Student: The target is a CHRD domain-containing protein: MASFTARLRGRNEVPPVRTNATGFAVFQEIRRRRHLENENNMDNGRNMENGNNRNHGRRRNAQLRFRLSLRNIRRVTGANIHLGRPGQNGPIVATLFGPSAQGVSFRRGVITGTLRRGDLVGPLAGRSIDALIREIERGNAYVNVQTREHPNGEIRGQIR

The starting minibinder is: MILELPAEAAEELIEQGLADEHPDWILHIINDQKETPERLIIEAPPDITEEEVREYLRSRYGIL

This is the structural model for those sequences.
Amino acid sequence: MASFTARLRGRNEVPPVRTNATGFAVFQEIRRRRHLENENNMDNGRNMENGNNRNHGRRRNAQLRFRLSLRNIRRVTGANIHLGRPGQNGPIVATLFGPSAQGVSFRRGVITGTLRRGDLVGPLAGRSIDALIREIERGNAYVNVQTREHPNGEIRGQIR
Amino acid sequence: MILELPAEAAEELIEQGLADEHPDWILHIINDQKETPERLIIEAPPDITEEEVREYLRSRYGIL
């Protein structure tokens, strides 16, 4: 079970944003195992002795639990995962919050949820959560939080 | 103290935006599924009662 984090700061935006807002994100990989014993007994198949060869589909059912903590940020209109390396701006691939037209302010706040197959968009649309995890492991994914004042992002952090 | 808002109240508060008049309250948003409203939970210090939070939300935002 893998775990990933991101520290969100204005200085990580491209171009940098001056702000007192901060954030911290935690992602935890969740894997489903229940159907393996029921449907993976394929006595009519040649993989029965390897047991786990038929588990490729189960790994495609990975989910990613997230917790995004925010401090001192006003009028948050969205929070998203993007593809991109530090210093680069890239496309949205998952939404953690929003869009919210008016925006929600947090002196202290926490946004939680779970990303599942079907929740990915943009370049990863239709792909499994494992595809997003691979981009995270390659250092090619970041969290970005948009606000009314900074519609392209106020705080950002690479997921690692 | 933990108070989860009903779905319609949560949706309306998210649209209005929560003022930062209570910096010691924690606003939890649970965004777990597409096409369902976010769930909203207010966590306040132990000396704040549920009725105090409800009265604040009612008087300030017209919800609950």

Every structure and outcome here is a computed prediction, unconfirmed by experiment.

The first step is His28→Ala/Ile29→Leu, in the binder's second strand. His28 touches target Val110, while Ile29 rests against target Phe97, Phe106 and Ile111 and pairs its backbone with Val110 and Thr112. Is the binder worse afterward?

Tutor: Yes, it is predicted to bind far worse, so the start remains the incumbent, our best design so far. No reliable pose emerges. Trimming one side chain and rebranching the next may spoil the strand's fit.

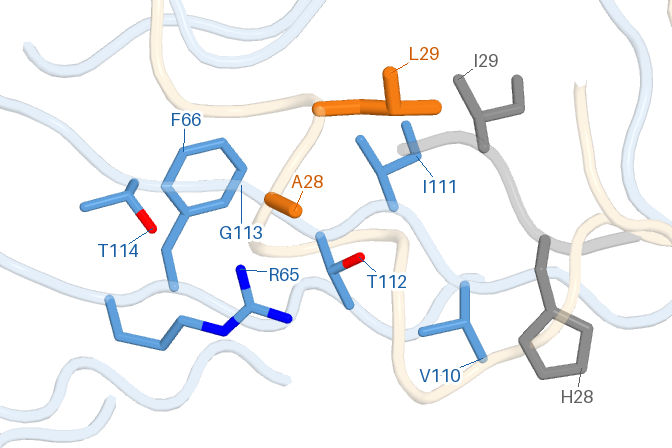
His28→Ala/Ile29→Leu on the earlier pose, with old side chains gray, new ones orange, and target residues including Val110, Ile111 and Thr112 blue. Throughout, dashed lines are the polar contacts of just the one model drawn; the text follows the consensus of the predictions, so the two can differ.

Student: Binder Ile26, on that strand, touches target Arg108; loop residue Asp32 touches target Gly113 and hydrogen-bonds with Thr114 and Arg116. Any binding penalty from Ile26→Gln/Asp32→Asn?

Tutor: None predicted, and no bonus either, so the incumbent stays. Gln26 still meets target Arg108, suggesting a polar side chain can serve there. Asn32 loses the hydrogen bonds, perhaps offset by new ones elsewhere, to target Ser105 and Thr112.

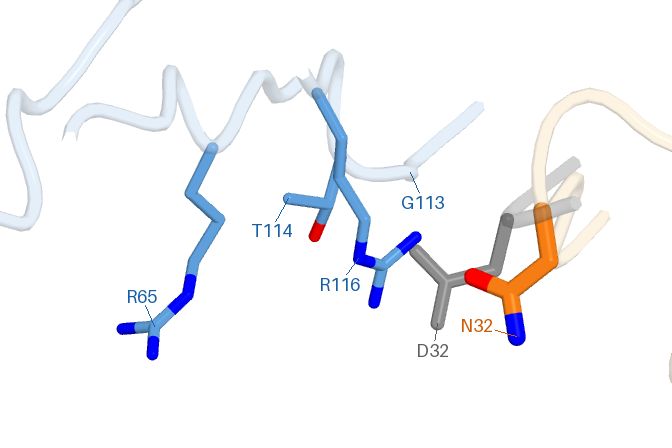
Asp32→Asn beside target Gly113, Thr114 and Arg116.

Student: In a binder loop, Asp20 forms a salt bridge with target Arg74, and Trp25 grazes target Arg108. Tell me if Asp20→Trp/Trp25→Glu compromises binding.

Tutor: Yes, predicted binding is severely compromised, with no dependable placement. Tryptophan cannot form that salt bridge, and removing Trp25 might disturb the binder's own fold.

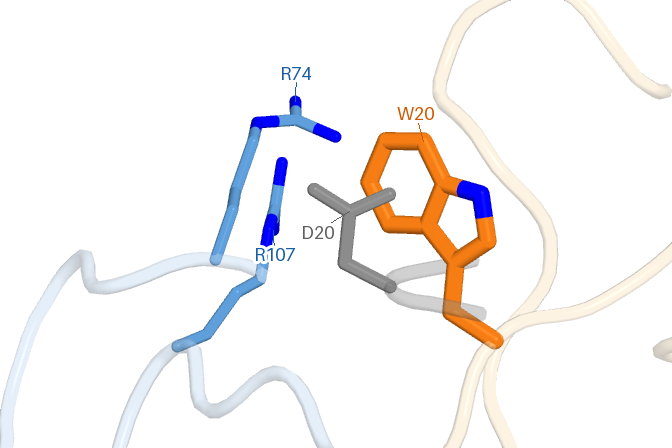
Asp20→Trp with target Arg74 and Arg107.

Student: Binder Glu11, in the first helix, has no steady contact. Strand residue Leu27 lies against target Phe106 and pairs with the backbone of Arg108 and Val110. Does Glu11→Arg/Leu27→Phe make a better or a worse binder?

Tutor: A worse binder, by prediction. Phe27 keeps those contacts, while Arg11 hydrogen-bonds to target Pro99's backbone and binder Glu15 to target Ser100. The contacts don't explain the decline.

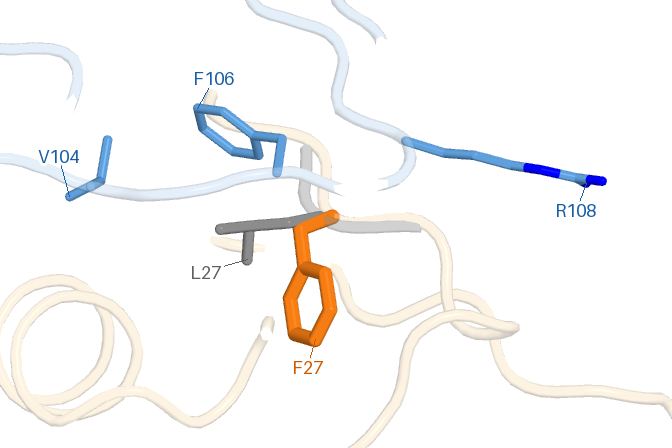
Leu27→Phe near target Val104, Phe106 and Arg108.

Student: Binder loop residue Pro23 touches target Arg107. Strand residue Asn31 hydrogen-bonds to the backbones of target Leu96 and Thr112. Is Pro23→Glu/Asn31→Met predicted to improve on the incumbent?

Tutor: Yes, a large improvement, and it becomes the incumbent. Glu23 adds a salt bridge with target Arg107. Met31 trades the Leu96 bond for packing against target Phe97, keeping its backbone pairing. Binder Ile14 also reaches Phe97, and binder Leu18 and Asp20 pair with target Ser105. Charge matching and nonpolar burial could both help, but neither replacement is isolated.

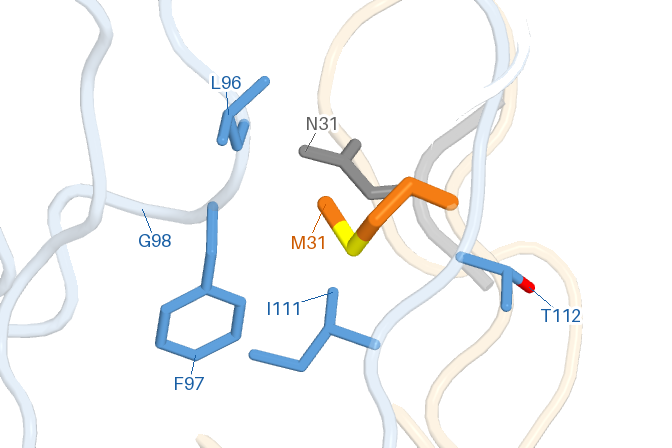
Asn31→Met among target Leu96, Phe97 and Thr112.

Student: Binder Glu23 now has that salt bridge, and Ile29 touches target Phe97 and Phe106. Is the binder worse after Glu23→Pro/Ile29→Arg?

Tutor: Yes, it is modelled to bind far worse, in a different pose. Pro23 has no steady contact, and Arg29 pairs with target Arg108 and Val110 instead of Val110 and Thr112. The strand may slip because a charge suits the aromatic patch poorly.

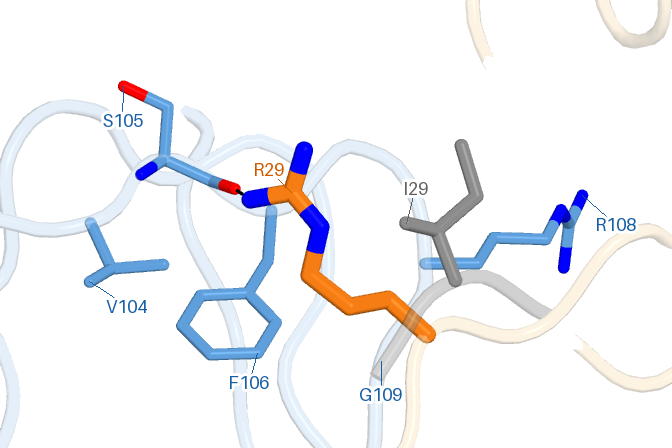
Ile29→Arg near target Val104, Ser105 and Phe106, with the old binder laid onto the new pose.

Student: On the binder strand, Leu27 meets target Phe106, while Ile30 only brushes target Thr112. Any penalty from Leu27→His/Ile30→Leu?

Tutor: Yes, a heavy predicted penalty, and the pose is uncertain. Histidine's small polar ring may be a poor partner for Phe106, though leucine at 30 also favors strands less than isoleucine does.

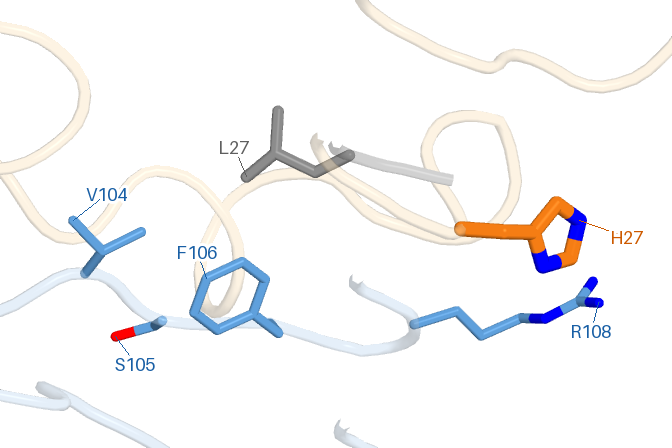
Leu27→His laid onto the earlier pose, beside target Phe106 and Arg108.

Student: In the binder loop, Ala19 skims target Ser105, and Glu21 forms a salt bridge with target Arg74. Tell me if Ala19→Ser/Glu21→Asp compromises binding.

Tutor: Yes, computed binding suffers greatly. Ser19 still skims Ser105, but Asp21 has no lasting contact, and binder Ile14 leaves target Phe97. Aspartate keeps the charge yet may be too short for the bridge.

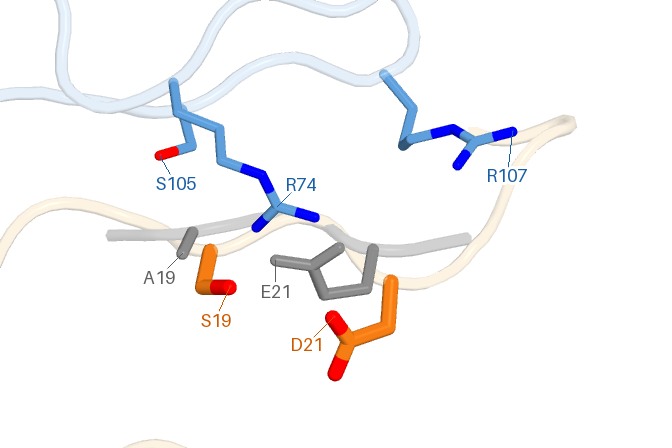
Ala19→Ser/Glu21→Asp with target Arg74, Ser105 and Arg107.

Student: Binder helix residue Glu15 scarcely reaches target Gln102, and His28 rests on target Val110. Does Glu15→Thr/His28→Gln make a better or a worse binder?

Tutor: A far worse one is predicted, without a trustworthy pose. Histidine's ring may matter against Val110, or threonine may weaken the helix.

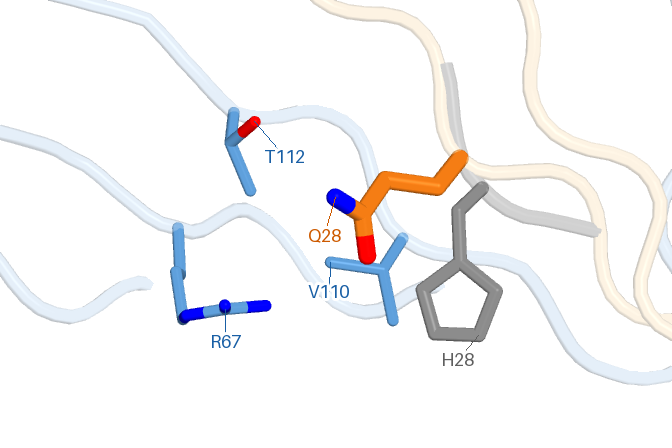
His28→Gln near target Arg67, Val110 and Thr112.

Student: Binder Glu21 bridges to target Arg74, while loop residue Gln33 has no steady partner. Is Glu21→Leu/Gln33→Gly predicted to be an improvement?

Tutor: No, a step backward. Leu21 only grazes target Arg107, and Gly33 brushes target Thr114, Arg116 and Asp119. Losing the salt bridge, along with binder Asp20's backbone bonds to the target, probably contributes.

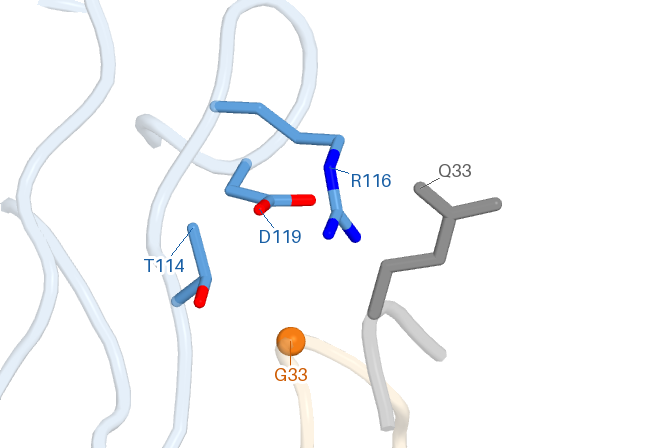
Gln33→Gly beside target Thr114, Arg116 and Asp119.

Student: Binder loop residue Gly17 lightly touches target Gln102 and Gly103; Ile29 sits against target Phe97 and Phe106. Is the binder worse after Gly17→Leu/Ile29→Val?

Tutor: Yes, it is expected to bind far worse, and no convincing pose appears. Valine may underfill the aromatic patch, or the loop may need a backbone shape that glycine allows.

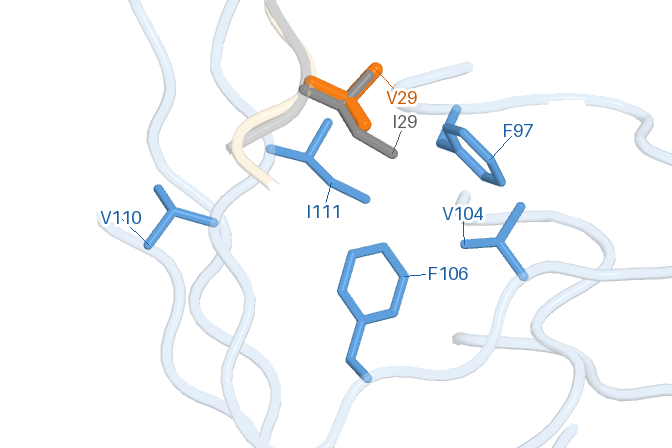
Ile29→Val among target Phe97, Phe106 and Ile111.

Student: Any penalty from Glu21→Ile/Ile29→Phe, which replaces the binder's partner for target Arg74 and its contact with those two phenylalanines?

Tutor: Yes, a large one in the prediction. Ile21 makes no steady contact. Phe29 keeps its backbone pairing and touches target Phe106 and Ile111, but not Phe97, while binder Ile14 loses its packing. The bigger ring may crowd the patch, compounding the missing bridge.

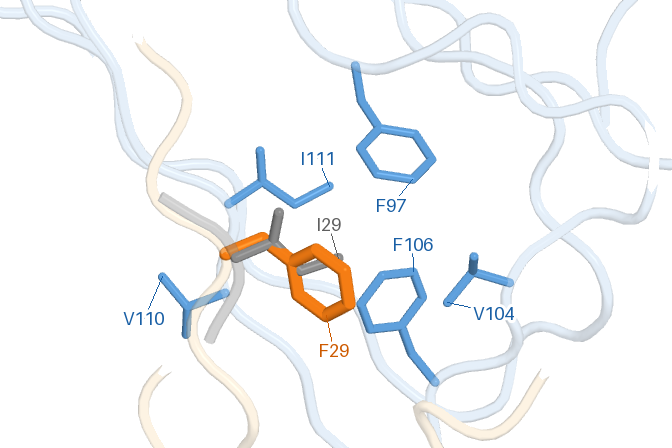
Ile29→Phe with target Phe97, Val104, Phe106 and Ile111.

Student: In the binder's loops, His22 just brushes target Arg107, and Glu35 has no stable contact. Tell me if His22→Asn/Glu35→Ala compromises binding.

Tutor: Yes, predicted binding falls sharply. Asn22 still brushes Arg107, and Ala35 gains contact with target Thr95, so the contacts leave this unexplained.

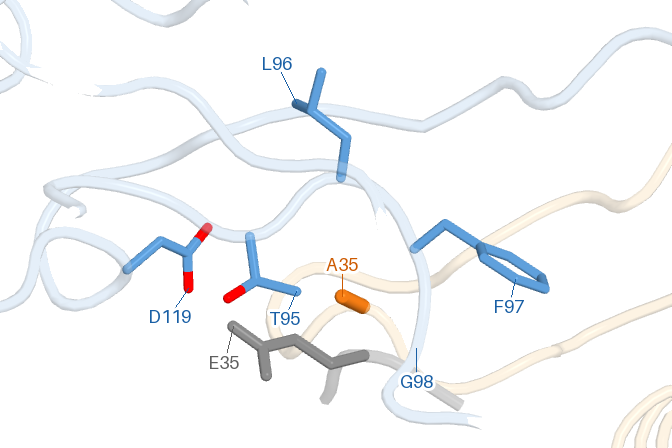
Glu35→Ala near target Thr95, Leu96 and Phe97.

Student: Binder helix residue Ile14 nestles against target Phe97 and Val104, and Ile26 against target Arg108. Does Ile14→Ala/Ile26→Arg give a better or a worse binder?

Tutor: Far worse, as modelled, with no reliable placement. Alanine likely gives up nonpolar packing, and Arg26 could repel the target's arginine.

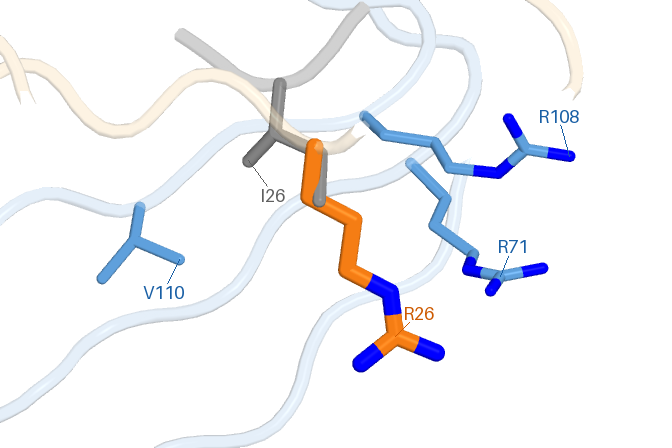
Ile26→Arg beside target Arg71, Arg108 and Val110.

Student: Binder Gly17 skims target Gln102 and Gly103, and Met31 leans on target Phe97. Is Gly17→Tyr/Met31→Leu predicted to be an improvement?

Tutor: No, a long step backward. The pose shifts: Tyr17 grazes target Ser105, and Leu31 meets target Ile111 instead of Phe97. Binder Leu18 and Asp20 lose their backbone bonds to the target, suggesting that replacing glycine distorts the loop, though Leu31 may share the blame.

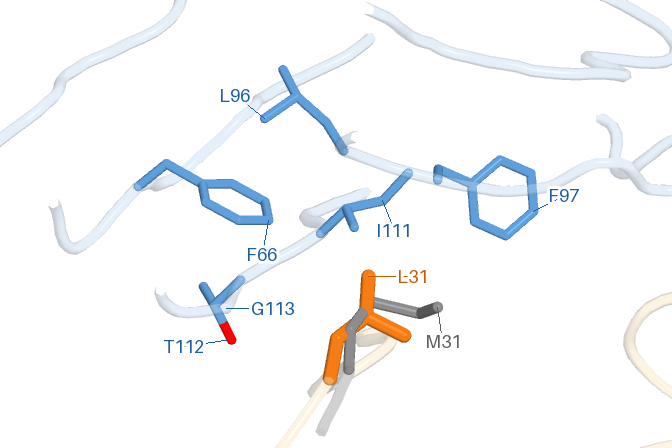
Met31→Leu among target Phe97, Ile111 and Thr112.

Student: With binder Glu21 paired to target Arg74 and Leu27 against target Phe106, is the binder worse after Glu21→Lys/Leu27→Val?

Tutor: Yes, its computed binding is far worse. Val27 keeps the same partners, but Lys21 finds no steady one, the pose shifts, and binder Ile14 loses its packing. A positive charge near Arg74 is a plausible cause, as is valine's shorter reach.

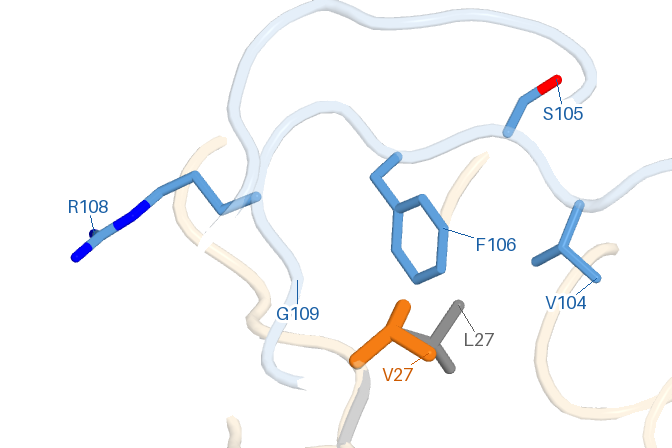
Leu27→Val near target Val104, Phe106 and Arg108.

Student: Binder Leu27 and Met31 touch target Phe106 and Phe97, respectively. Any penalty from Leu27→Tyr/Met31→Asn?

Tutor: None; it's a predicted bonus, and this becomes the incumbent. Tyr27 keeps Phe106 and the backbone pairing, Asn31 regains its bond to target Leu96, and binder Leu18 now packs against target Val104 and Phe106. These gains may outweigh a few lost contacts, including binder Ile29's with Phe106. An aromatic ring at 27 is no guarantee, since the Phe27 variant fares worse in its own background.

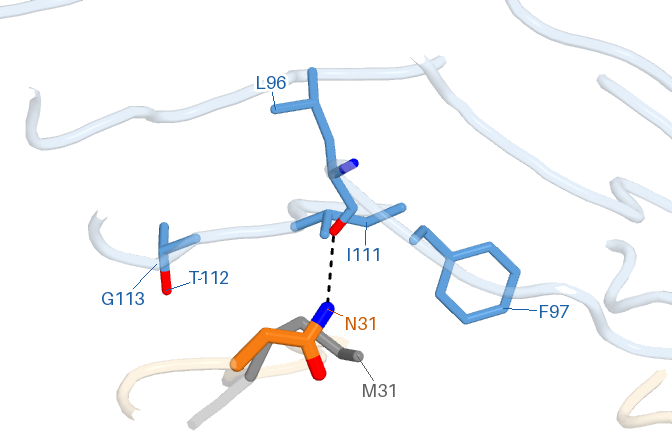
Met31→Asn beside target Leu96, Phe97 and Thr112.

Student: Binder Ile14 now rests on target Val104, and Ala19 hardly reaches target Ser105. Tell me if Ile14→Glu/Ala19→Asn compromises binding.

Tutor: Yes, predicted binding is badly compromised. Glu14 lies against target Phe97 and Ser100, while Asn19 touches target Ser105 and hydrogen-bonds to Arg74. Putting a charge against a nonpolar surface probably costs more than the new bond repays.

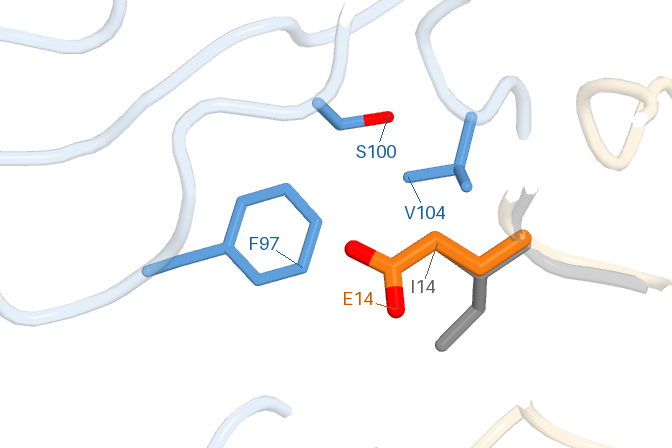
Ile14→Glu with target Phe97, Ser100 and Val104.

Student: Which design is best overall?

Tutor: The incumbent carrying Pro23→Glu/Leu27→Tyr, with position 31 back to asparagine. It has a confidently modelled interface and is predicted to bind far better than the start: MILELPAEAAEELIEQGLADEHEDWIYHIINDQKETPERLIIEAPPDITEEEVREYLRSRYGIL

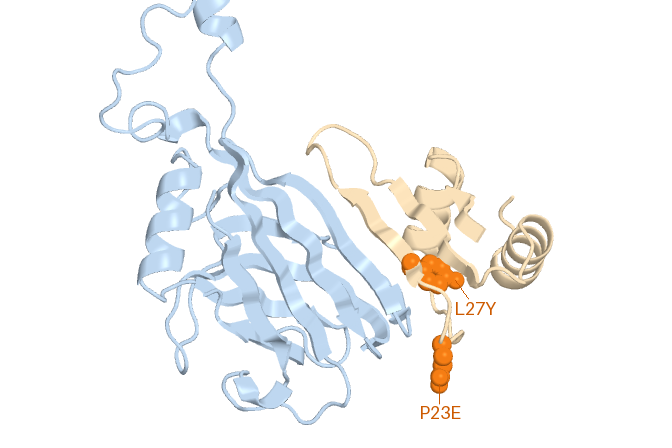
The final complex, with the target pale blue, the binder pale orange, and side chains that differ from the start as orange spheres.

Student: What does this target want from a binder?

Tutor: The predictions favor a strand whose positions 27, 29 and 31 pair with the backbone of target Arg108, Val110 and Thr112, plus a loop whose positions 18 and 20 pair with target Ser105. Binder Ile14, Leu18, Tyr27 and Ile29 cover the nonpolar patch of target Phe97, Val104 and Phe106, and binder His28 rests on target Val110. Glutamates at binder positions 21 and 23 suit the area around target Arg74 and Arg107, although neither salt bridge persists in the final model. Asparagine and methionine both appear workable at 31, and positions 26 and 32 tolerate neutral amides.

They disfavor charges at binder positions 14 and 29, reshaping Ile29, bulk in place of Gly17, histidine or valine at 27, and replacing Glu21 or His28. Because every step pairs two replacements, each single-position preference remains an inference.